Mutating an antibody Fv against a sugar ABC transporter permease

Target, a Cyanophyceae sugar ABC transporter permease (possibly one domain of it): MTQQANFEITIAIQDADLDNDELQEETQNLREQLEESEIVESADLVAVNQAPVGSKAFGGFILGLLNAKVNPVNIKKLMGFLGDRLGNKQIELTLNTPDGREINLKASSREEFEFAFQKAQEWAKSNSTIEEKTNTDG

Starting Fv: VH: DVKLQESGGGSVKLGGSLKLSCVVSGFSFKSSDMSWVRQTPEKRLELVAVISRSGGYTYYPDNVKGRFTISRDNAENTLYLQMSSLKSEDTALYYCARSGYFDPIFDYWGQGTSVTVSS VL: DIQLTQSPASLAVSLGQRATISCRASQSVDAFGVSDLHWYQHKPGQPPKLLIKYASTLVSGVPARFSGSGSGTDFTLNIHPVEEEDTATYYCQHSLDYSPTFGGGTKLEIK

Modelled complex:
Amino acid sequence: MTQQANFEITIAIQDADLDNDELQEETQNLREQLEESEIVESADLVAVNQAPVGSKAFGGFILGLLNAKVNPVNIKKLMGFLGDRLGNKQIELTLNTPDGREINLKASSREEFEFAFQKAQEWAKSNSTIEEKTNTDG
Amino acid sequence: DVKLQESGGGSVKLGGSLKLSCVVSGFSFKSSDMSWVRQTPEKRLELVAVISRSGGYTYYPDNVKGRFTISRDNAENTLYLQMSSLKSEDTALYYCARSGYFDPIFDYWGQGTSVTVSS
Amino acid sequence: DIQLTQSPASLAVSLGQRATISCRASQSVDAFGVSDLHWYQHKPGQPPKLLIKYASTLVSGVPARFSGSGSGTDFTLNIHPVEEEDTATYYCQHSLDYSPTFGGGTKLEIK
């Protein structure tokens, strides 16, 4: 088995039914579950000084945001894990490949999550076989 | 010692119904997504249904969608497949298997239960 | 849907020699830098057994004489040296999406 470089994944969670304390508690619970599961190499809250403009902050960290490092072979397991916990929460994922490419997924239901992930797989497949020459340095 | 034991197979006429069961031991059933996979008389393998570990999410290929229902009882460590409106092409050996819902790799299989659909 | 075509449909190999089985996909089964292509052994009277996942990762407990290679659309299962217990039908399977399909199988016999 050869080592592969990890993806960095940003997981943004929103839930209109939760206040900030409740949402951040749920986010911390998810972080702990991810670390215990062996699906990810690491999962951490994201500090405010690394925040995109307009992000909400809570206790020095960005509200509802996790950063995880995941081996590519576990990305599909991670999607299953997140999909099982979607419930009524909105989830946005940003996947950063080791070579600097970025994919964004946004979903507010399990059905949207399944569709968004299918499209991300088609994007990843297309870029590895057909469209890698588009928009590359000359 | 992983064991998946299917039961409930048999002969049934066209348009009939049959319910398959699979009792699981040797791994955490409640923490595992599960599938039914069948082998046709022509020795082809086909996914039949997938169910998430909570039971809240299911997937069916088009050829069985609306006719088959996968379900589970996590307290009894049992997976089910309710088949209805059976067709001759549903004749197969039906396997219970562990698989990921988004990662359908079948790492544990039962011995299978035979279903024959006849006119 | 992605079709998987295996070749040959059957082969007979002398004890101790190399068996080579090919699986070709109608479109790439690579995503996120991972080949979602897996191999199973199906012996008569037994359930299928997972041998190799992700093109080349040997499943724990599977003998090292099994190996897999390939990416994109072309994949190979090798068995070397072949032993009498390897008489079986071998299937490839892709797991791109949650809608997997299997190859038609390759029957291996030991001379």

The site is largely helical. The heavy chain (HC) sets Phe102 among target Met79, Gly80 and Phe113, and also reaches the target's charged Lys76, Asp84, Arg110 and Glu114. The light chain (LC) rests Phe32 against target Phe7, Ile75 and Phe117, and makes polar contacts with target Lys76 and Lys125.

Antibody residues are marked HC or LC and numbered sequentially along each chain. Every structure here is predicted, and every binding outcome is computed from those structures rather than measured. Each variant is built on the incumbent, the best design so far.

1. With glycine in place of LC Asp97, predicted binding comes out stronger than for the starting design. This CDR-L3 aspartate only grazes target Gln118 and Gln121, and glycine just brushes Gln121. The gain may come from shedding a charge that has no partner, or from freeing the loop backbone. This variant becomes the incumbent.

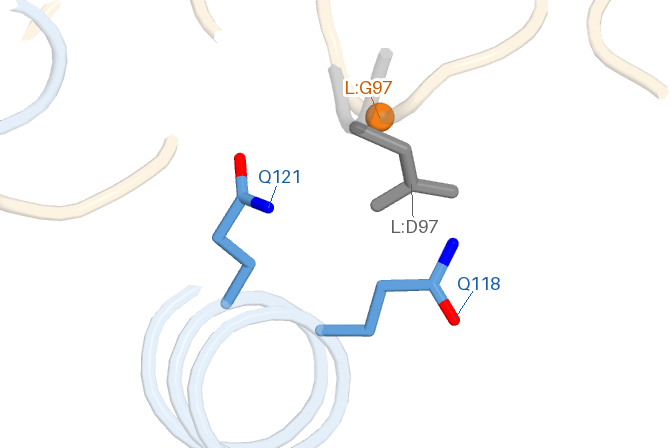
Glycine in place of LC Asp97 near target Gln118 and Gln121, with the old side chain gray, the new residue orange and target residues blue. These views use one predicted model apiece and draw its polar contacts as dashes; some don't hold up in repeat predictions, and the text doesn't count them.

2. The computed verdict on glutamate in place of HC Tyr57, with threonine in place of LC Ala31, is greatly reduced binding. In the incumbent, the CDR-H2 tyrosine lies against target Arg110, while the CDR-L1 alanine hardly reaches target Gln121. The variant cannot be placed reliably on the target, so its contacts are unknown, and this pair alone cannot show which mutation is responsible.

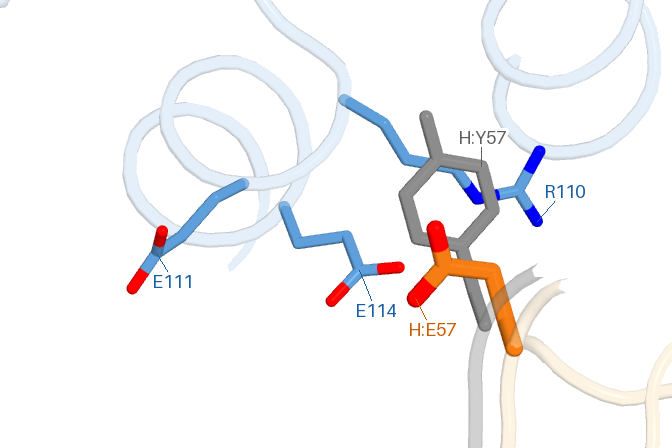
Glutamate in place of HC Tyr57, with target Arg110, Glu111 and Glu114.

3. Phenylalanine in place of HC Tyr57, compared with the incumbent, is predicted to reduce affinity sharply. The ring that meets target Arg110 remains, yet no dependable binding pose emerges. Only the hydroxyl is missing, which suggests that this position needs hydrogen bonding as well as an aromatic surface.

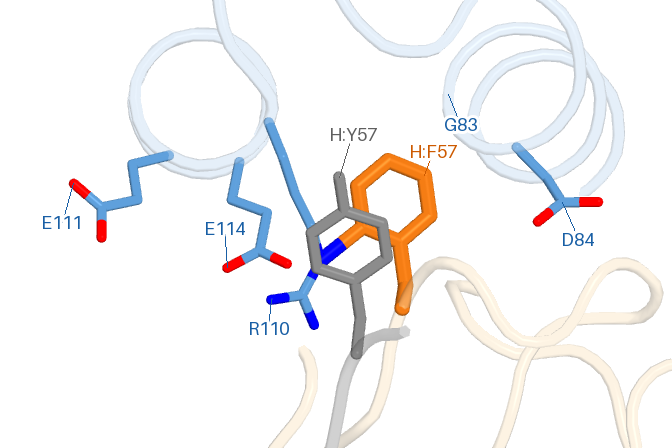
Phenylalanine in place of HC Tyr57, with target Gly83, Asp84, Arg110, Glu111 and Glu114.

4. Tyrosine in place of HC Arg53 is likely a wash for predicted binding. The CDR-H2 arginine forms a salt bridge with target Asp84 but sits near the like charge of target Arg85. Tyrosine leans on both, while HC Tyr101 loses its packing against target Glu114. Relief from repulsion may roughly offset the lost contacts, and the incumbent stays.

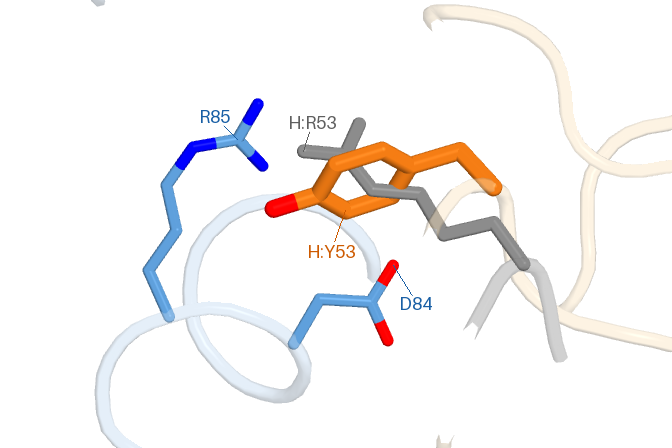
Tyrosine in place of HC Arg53, beside target Asp84 and Arg85.

5. With tyrosine in place of LC Leu96, modelled binding comes out weaker than for the incumbent. The CDR-L3 leucine rests against target Lys125, and tyrosine keeps that contact while adding target Gln121. The contacts do not explain the loss, but touching more of the target evidently need not help. Leucine stays.

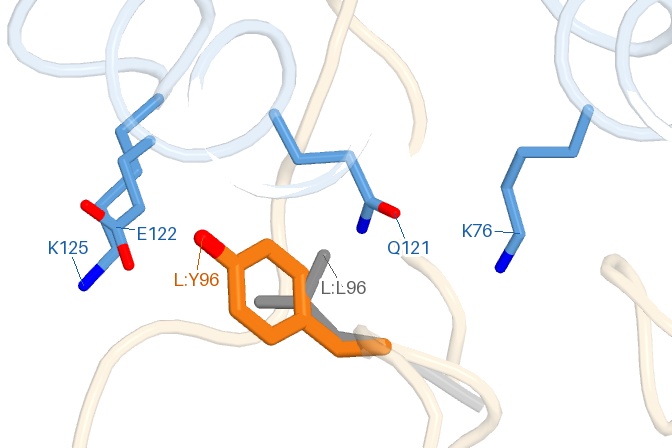
Tyrosine in place of LC Leu96, with target Lys76, Gln121, Glu122 and Lys125.

6. The verdict on threonine in place of LC Gly97, with asparagine in place of LC Tyr98, is a large drop in predicted binding. The glycine skims target Gln121, and the tyrosine lies across target Glu114 and Gln118. The variant's placement is too uncertain to read. A branched residue may constrain CDR-L3, or asparagine may suit the site poorly, but the effects cannot be separated.

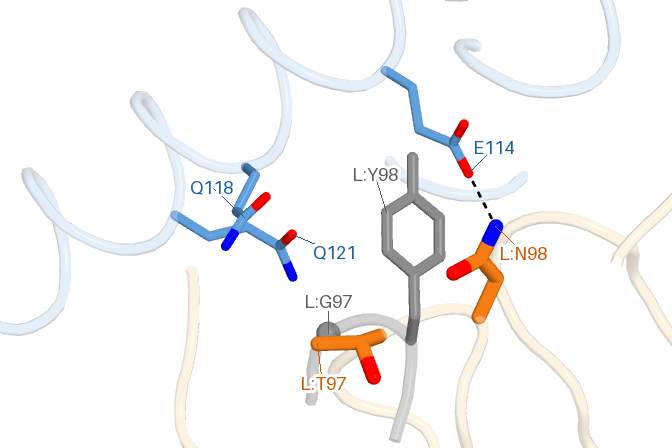
Threonine in place of LC Gly97 and asparagine in place of LC Tyr98, with target Glu114, Gln118 and Gln121.

7. Glutamate in place of HC Tyr57, this time alone, is predicted to reduce affinity severely. Again no trustworthy complex forms, so this mutation is enough to account for the loss in variant 2. A carboxylate could in principle pair with target Arg110, but it apparently cannot stand in for the tyrosine, and nearby target Glu111 and Glu114 may repel it.

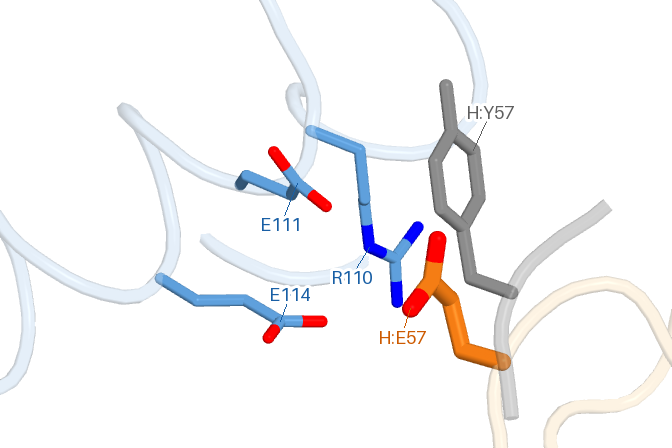
Glutamate in place of HC Tyr57, near target Arg110, Glu111 and Glu114.

8. Asparagine in place of HC Tyr57, with histidine in place of LC Tyr98, is likely a major setback for computed binding. The HC tyrosine meets target Arg110, and the LC tyrosine meets target Glu114 and Gln118. The model offers no reliable contacts for their replacements. The loss fits the earlier sensitivity of HC Tyr57, although histidine may contribute.

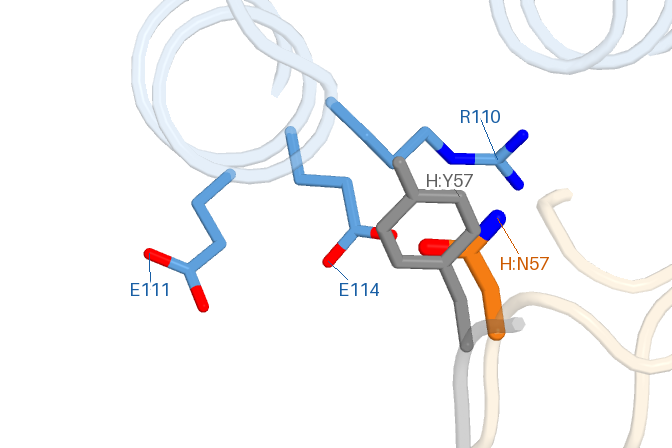
Asparagine in place of HC Tyr57, with target Arg110, Glu111 and Glu114.

9. With lysine in place of LC Tyr98, predicted binding comes out stronger than for the incumbent. The ring's packing against target Glu114 and Gln118 disappears and lysine finds no lasting partner, while LC Phe32 picks up contact with target Leu95. A positive charge in the neighborhood of Glu114 may help, though no salt bridge appears. The new incumbent carries LC Gly97 and Lys98.

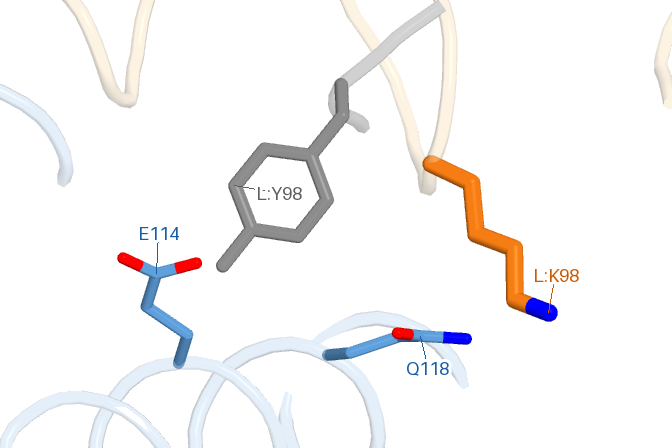
Lysine in place of LC Tyr98, with target Glu114 and Gln118.

10. The computed verdict on phenylalanine in place of HC Tyr101 is much weaker binding. This CDR-H3 tyrosine both presses against target Glu114 and hydrogen-bonds to it, whereas phenylalanine keeps only the packing. HC Arg53 also ceases to sit near target Arg85, without rescuing the variant. The bond from hydroxyl to glutamate is probably what matters.

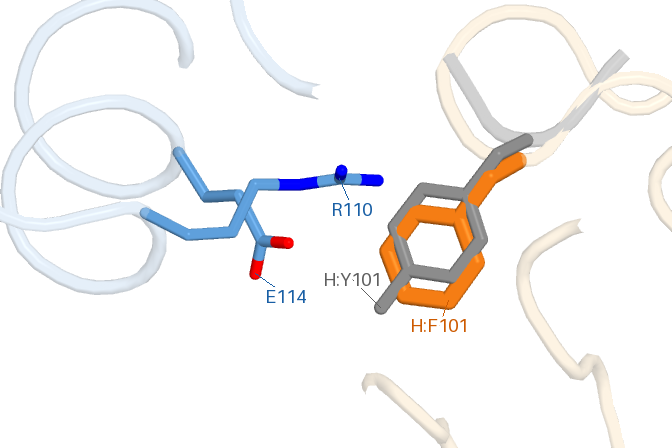
Phenylalanine in place of HC Tyr101, with target Arg110 and Glu114.

11. Methionine in place of HC Tyr101, compared with the incumbent, is predicted to reduce affinity greatly. The flexible side chain makes only glancing contact with target Arg110 and Glu114, giving up both the packing and the hydrogen bond. A new contact between HC Tyr57 and target Glu111 does not compensate, which again points to the bond with Glu114.

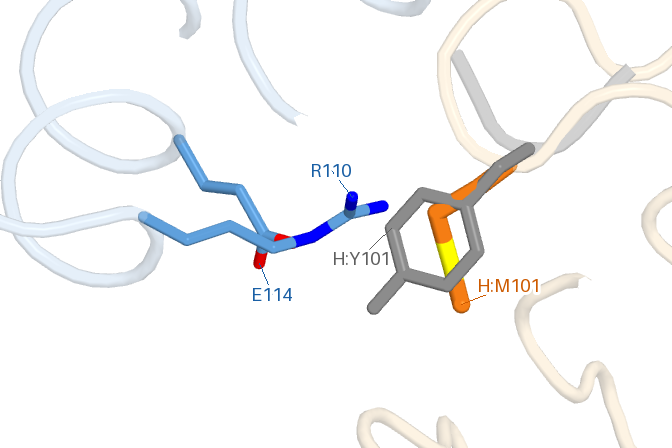
Methionine in place of HC Tyr101, with target Arg110 and Glu114.

12. Arginine in place of HC Tyr57, with serine in place of LC Ala31, is likely a large setback for modelled binding. The tyrosine lies on target Arg110, and the alanine lightly touches target Gln121, Ala124 and Lys125. No convincing pose results. Losing the tyrosine is the likelier cause, perhaps worsened by bringing two arginines together, but serine is not tested alone.

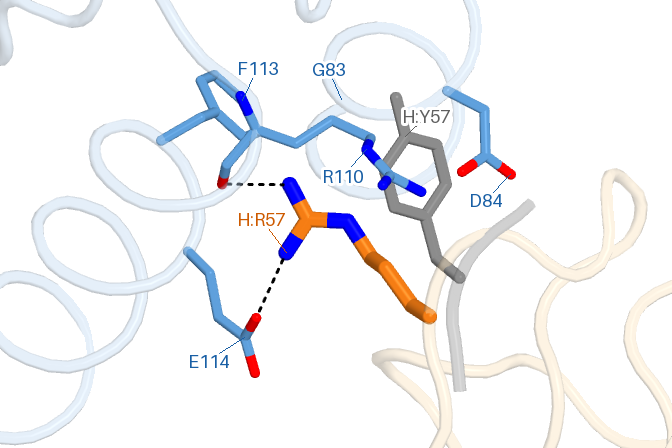
Arginine in place of HC Tyr57, with target Gly83, Asp84, Arg110, Phe113 and Glu114.

13. With aspartate in place of HC Tyr101 and tyrosine in place of LC Gln27, predicted binding comes out far weaker than for the incumbent. Both original residues make hydrogen bonds, the tyrosine to target Glu114 and the CDR-L1 glutamine to target Lys125. The variant's position is unresolved. Aspartate plausibly repels Glu114, though either mutation could do harm.

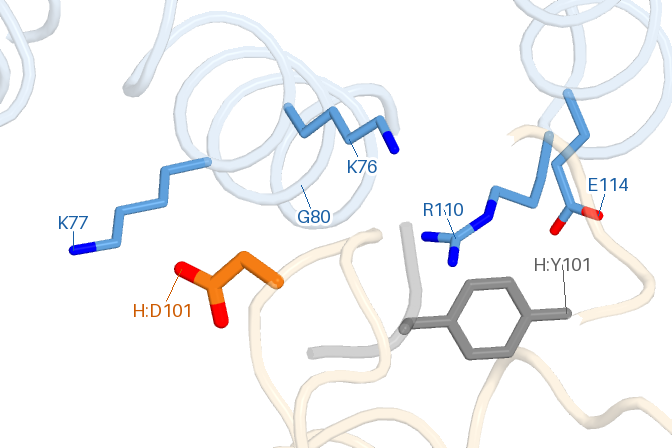
Aspartate in place of HC Tyr101, laid onto the earlier design's pose, with target Lys76, Lys77, Gly80, Arg110 and Glu114.

14. The verdict on glycine in place of HC Arg53, with glutamine in place of LC Asp30, is improved predicted binding. The salt bridge to target Asp84 goes, as does the like charge near target Arg85. Asp84 instead takes hydrogen bonds from HC Ser52, the HC Gly53 backbone, and both backbone and side chain of HC Ser54. In CDR-L1, glutamine grazes target Lys125 as aspartate does, and also target Ser128. Packing is lost between HC Phe102 and target Arg110, and between LC Phe32 and target Leu95. A closer fit of CDR-H2 around Asp84 may explain the gain, but neither mutation is isolated. Both are carried forward.

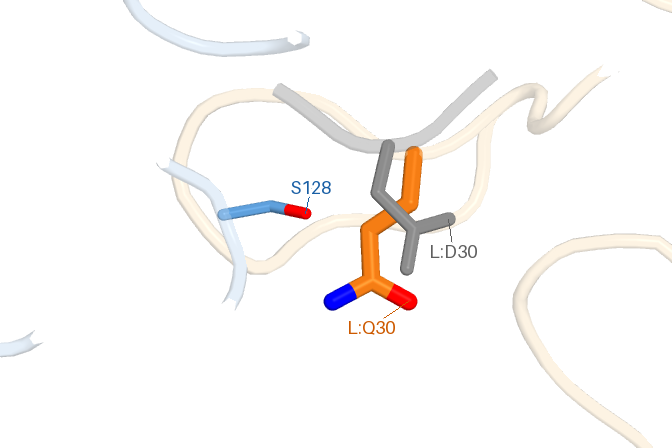
Glutamine in place of LC Asp30, near target Ser128.

15. Glutamate in place of HC Ser52, with leucine in place of LC Tyr54, is predicted to reduce affinity relative to the incumbent. Glutamate gains a salt bridge to target Arg110, which HC Phe102 also touches again, but it trades serine's hydrogen bond to target Asp84 for a like charge nearby. The backbone bonds from HC Gly53 and Ser54 to Asp84 vanish, as does contact between HC Tyr57 and target Gly83. In CDR-L2, leucine still rests on target Val73 but loses tyrosine's hydrogen bond to its backbone. Either set of losses could be responsible, and neither mutation is kept.

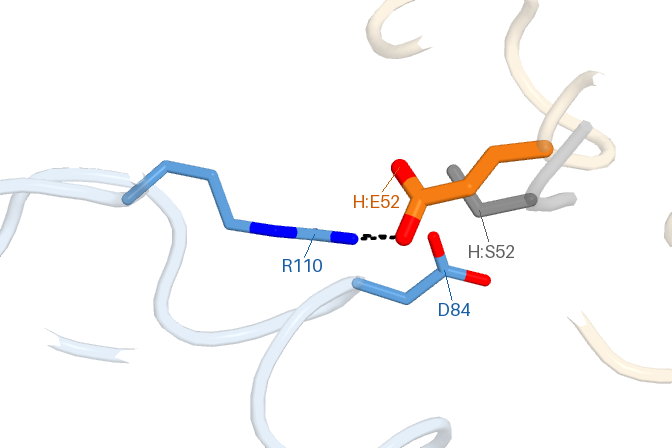
Glutamate in place of HC Ser52, with target Asp84 and Arg110.

The best design overall is variant 14, which carries HC Gly53 and LC Gln30, Gly97 and Lys98. It is predicted to bind far better than the start.

Final Fv: VH: DVKLQESGGGSVKLGGSLKLSCVVSGFSFKSSDMSWVRQTPEKRLELVAVISGSGGYTYYPDNVKGRFTISRDNAENTLYLQMSSLKSEDTALYYCARSGYFDPIFDYWGQGTSVTVSS VL: DIQLTQSPASLAVSLGQRATISCRASQSVQAFGVSDLHWYQHKPGQPPKLLIKYASTLVSGVPARFSGSGSGTDFTLNIHPVEEEDTATYYCQHSLGKSPTFGGGTKLEIK

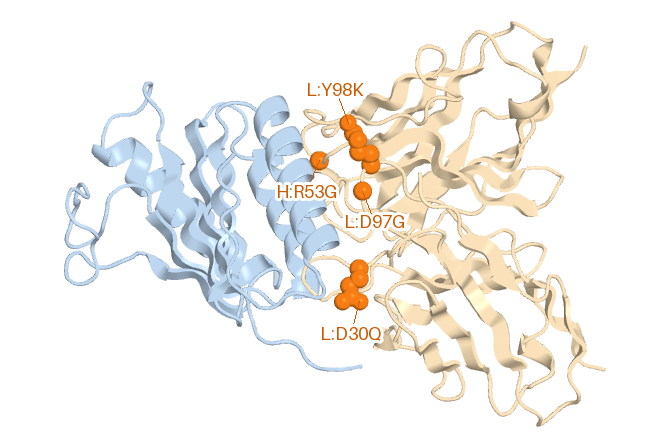
The whole final complex, with the target pale blue, the binder pale orange and the side chains that differ from the start as orange spheres.

The predictions favor aromatic side chains on the target's hydrophobic patches: HC Phe102 against target Met79, Phe113 and Phe117, and LC Phe32 against target Phe7, Ile75 and Phe117. The acidic HC Asp103 and LC Asp36 pair with target Lys76. None of these binder positions is mutated here, so their importance is inferred from contacts alone.

The clearest preference is for tyrosine, hydroxyl included, at HC 57 and 101. In the final model, these hydrogen-bond to the backbone of target Arg110 and to target Glu114, respectively. Around target Asp84, the predictions favor small hydrogen-bond donors, the serine, glycine and serine at HC 52 to 54, tested alongside LC Gln30. In CDR-L3 they favor leucine, glycine and lysine at LC 96 to 98, with the lysine finally resting against target Gln118. They argue against replacing either HC tyrosine, even with phenylalanine, against enlarging LC Leu96 to tyrosine and, less certainly, against putting a negative charge at HC 52 beside target Asp84.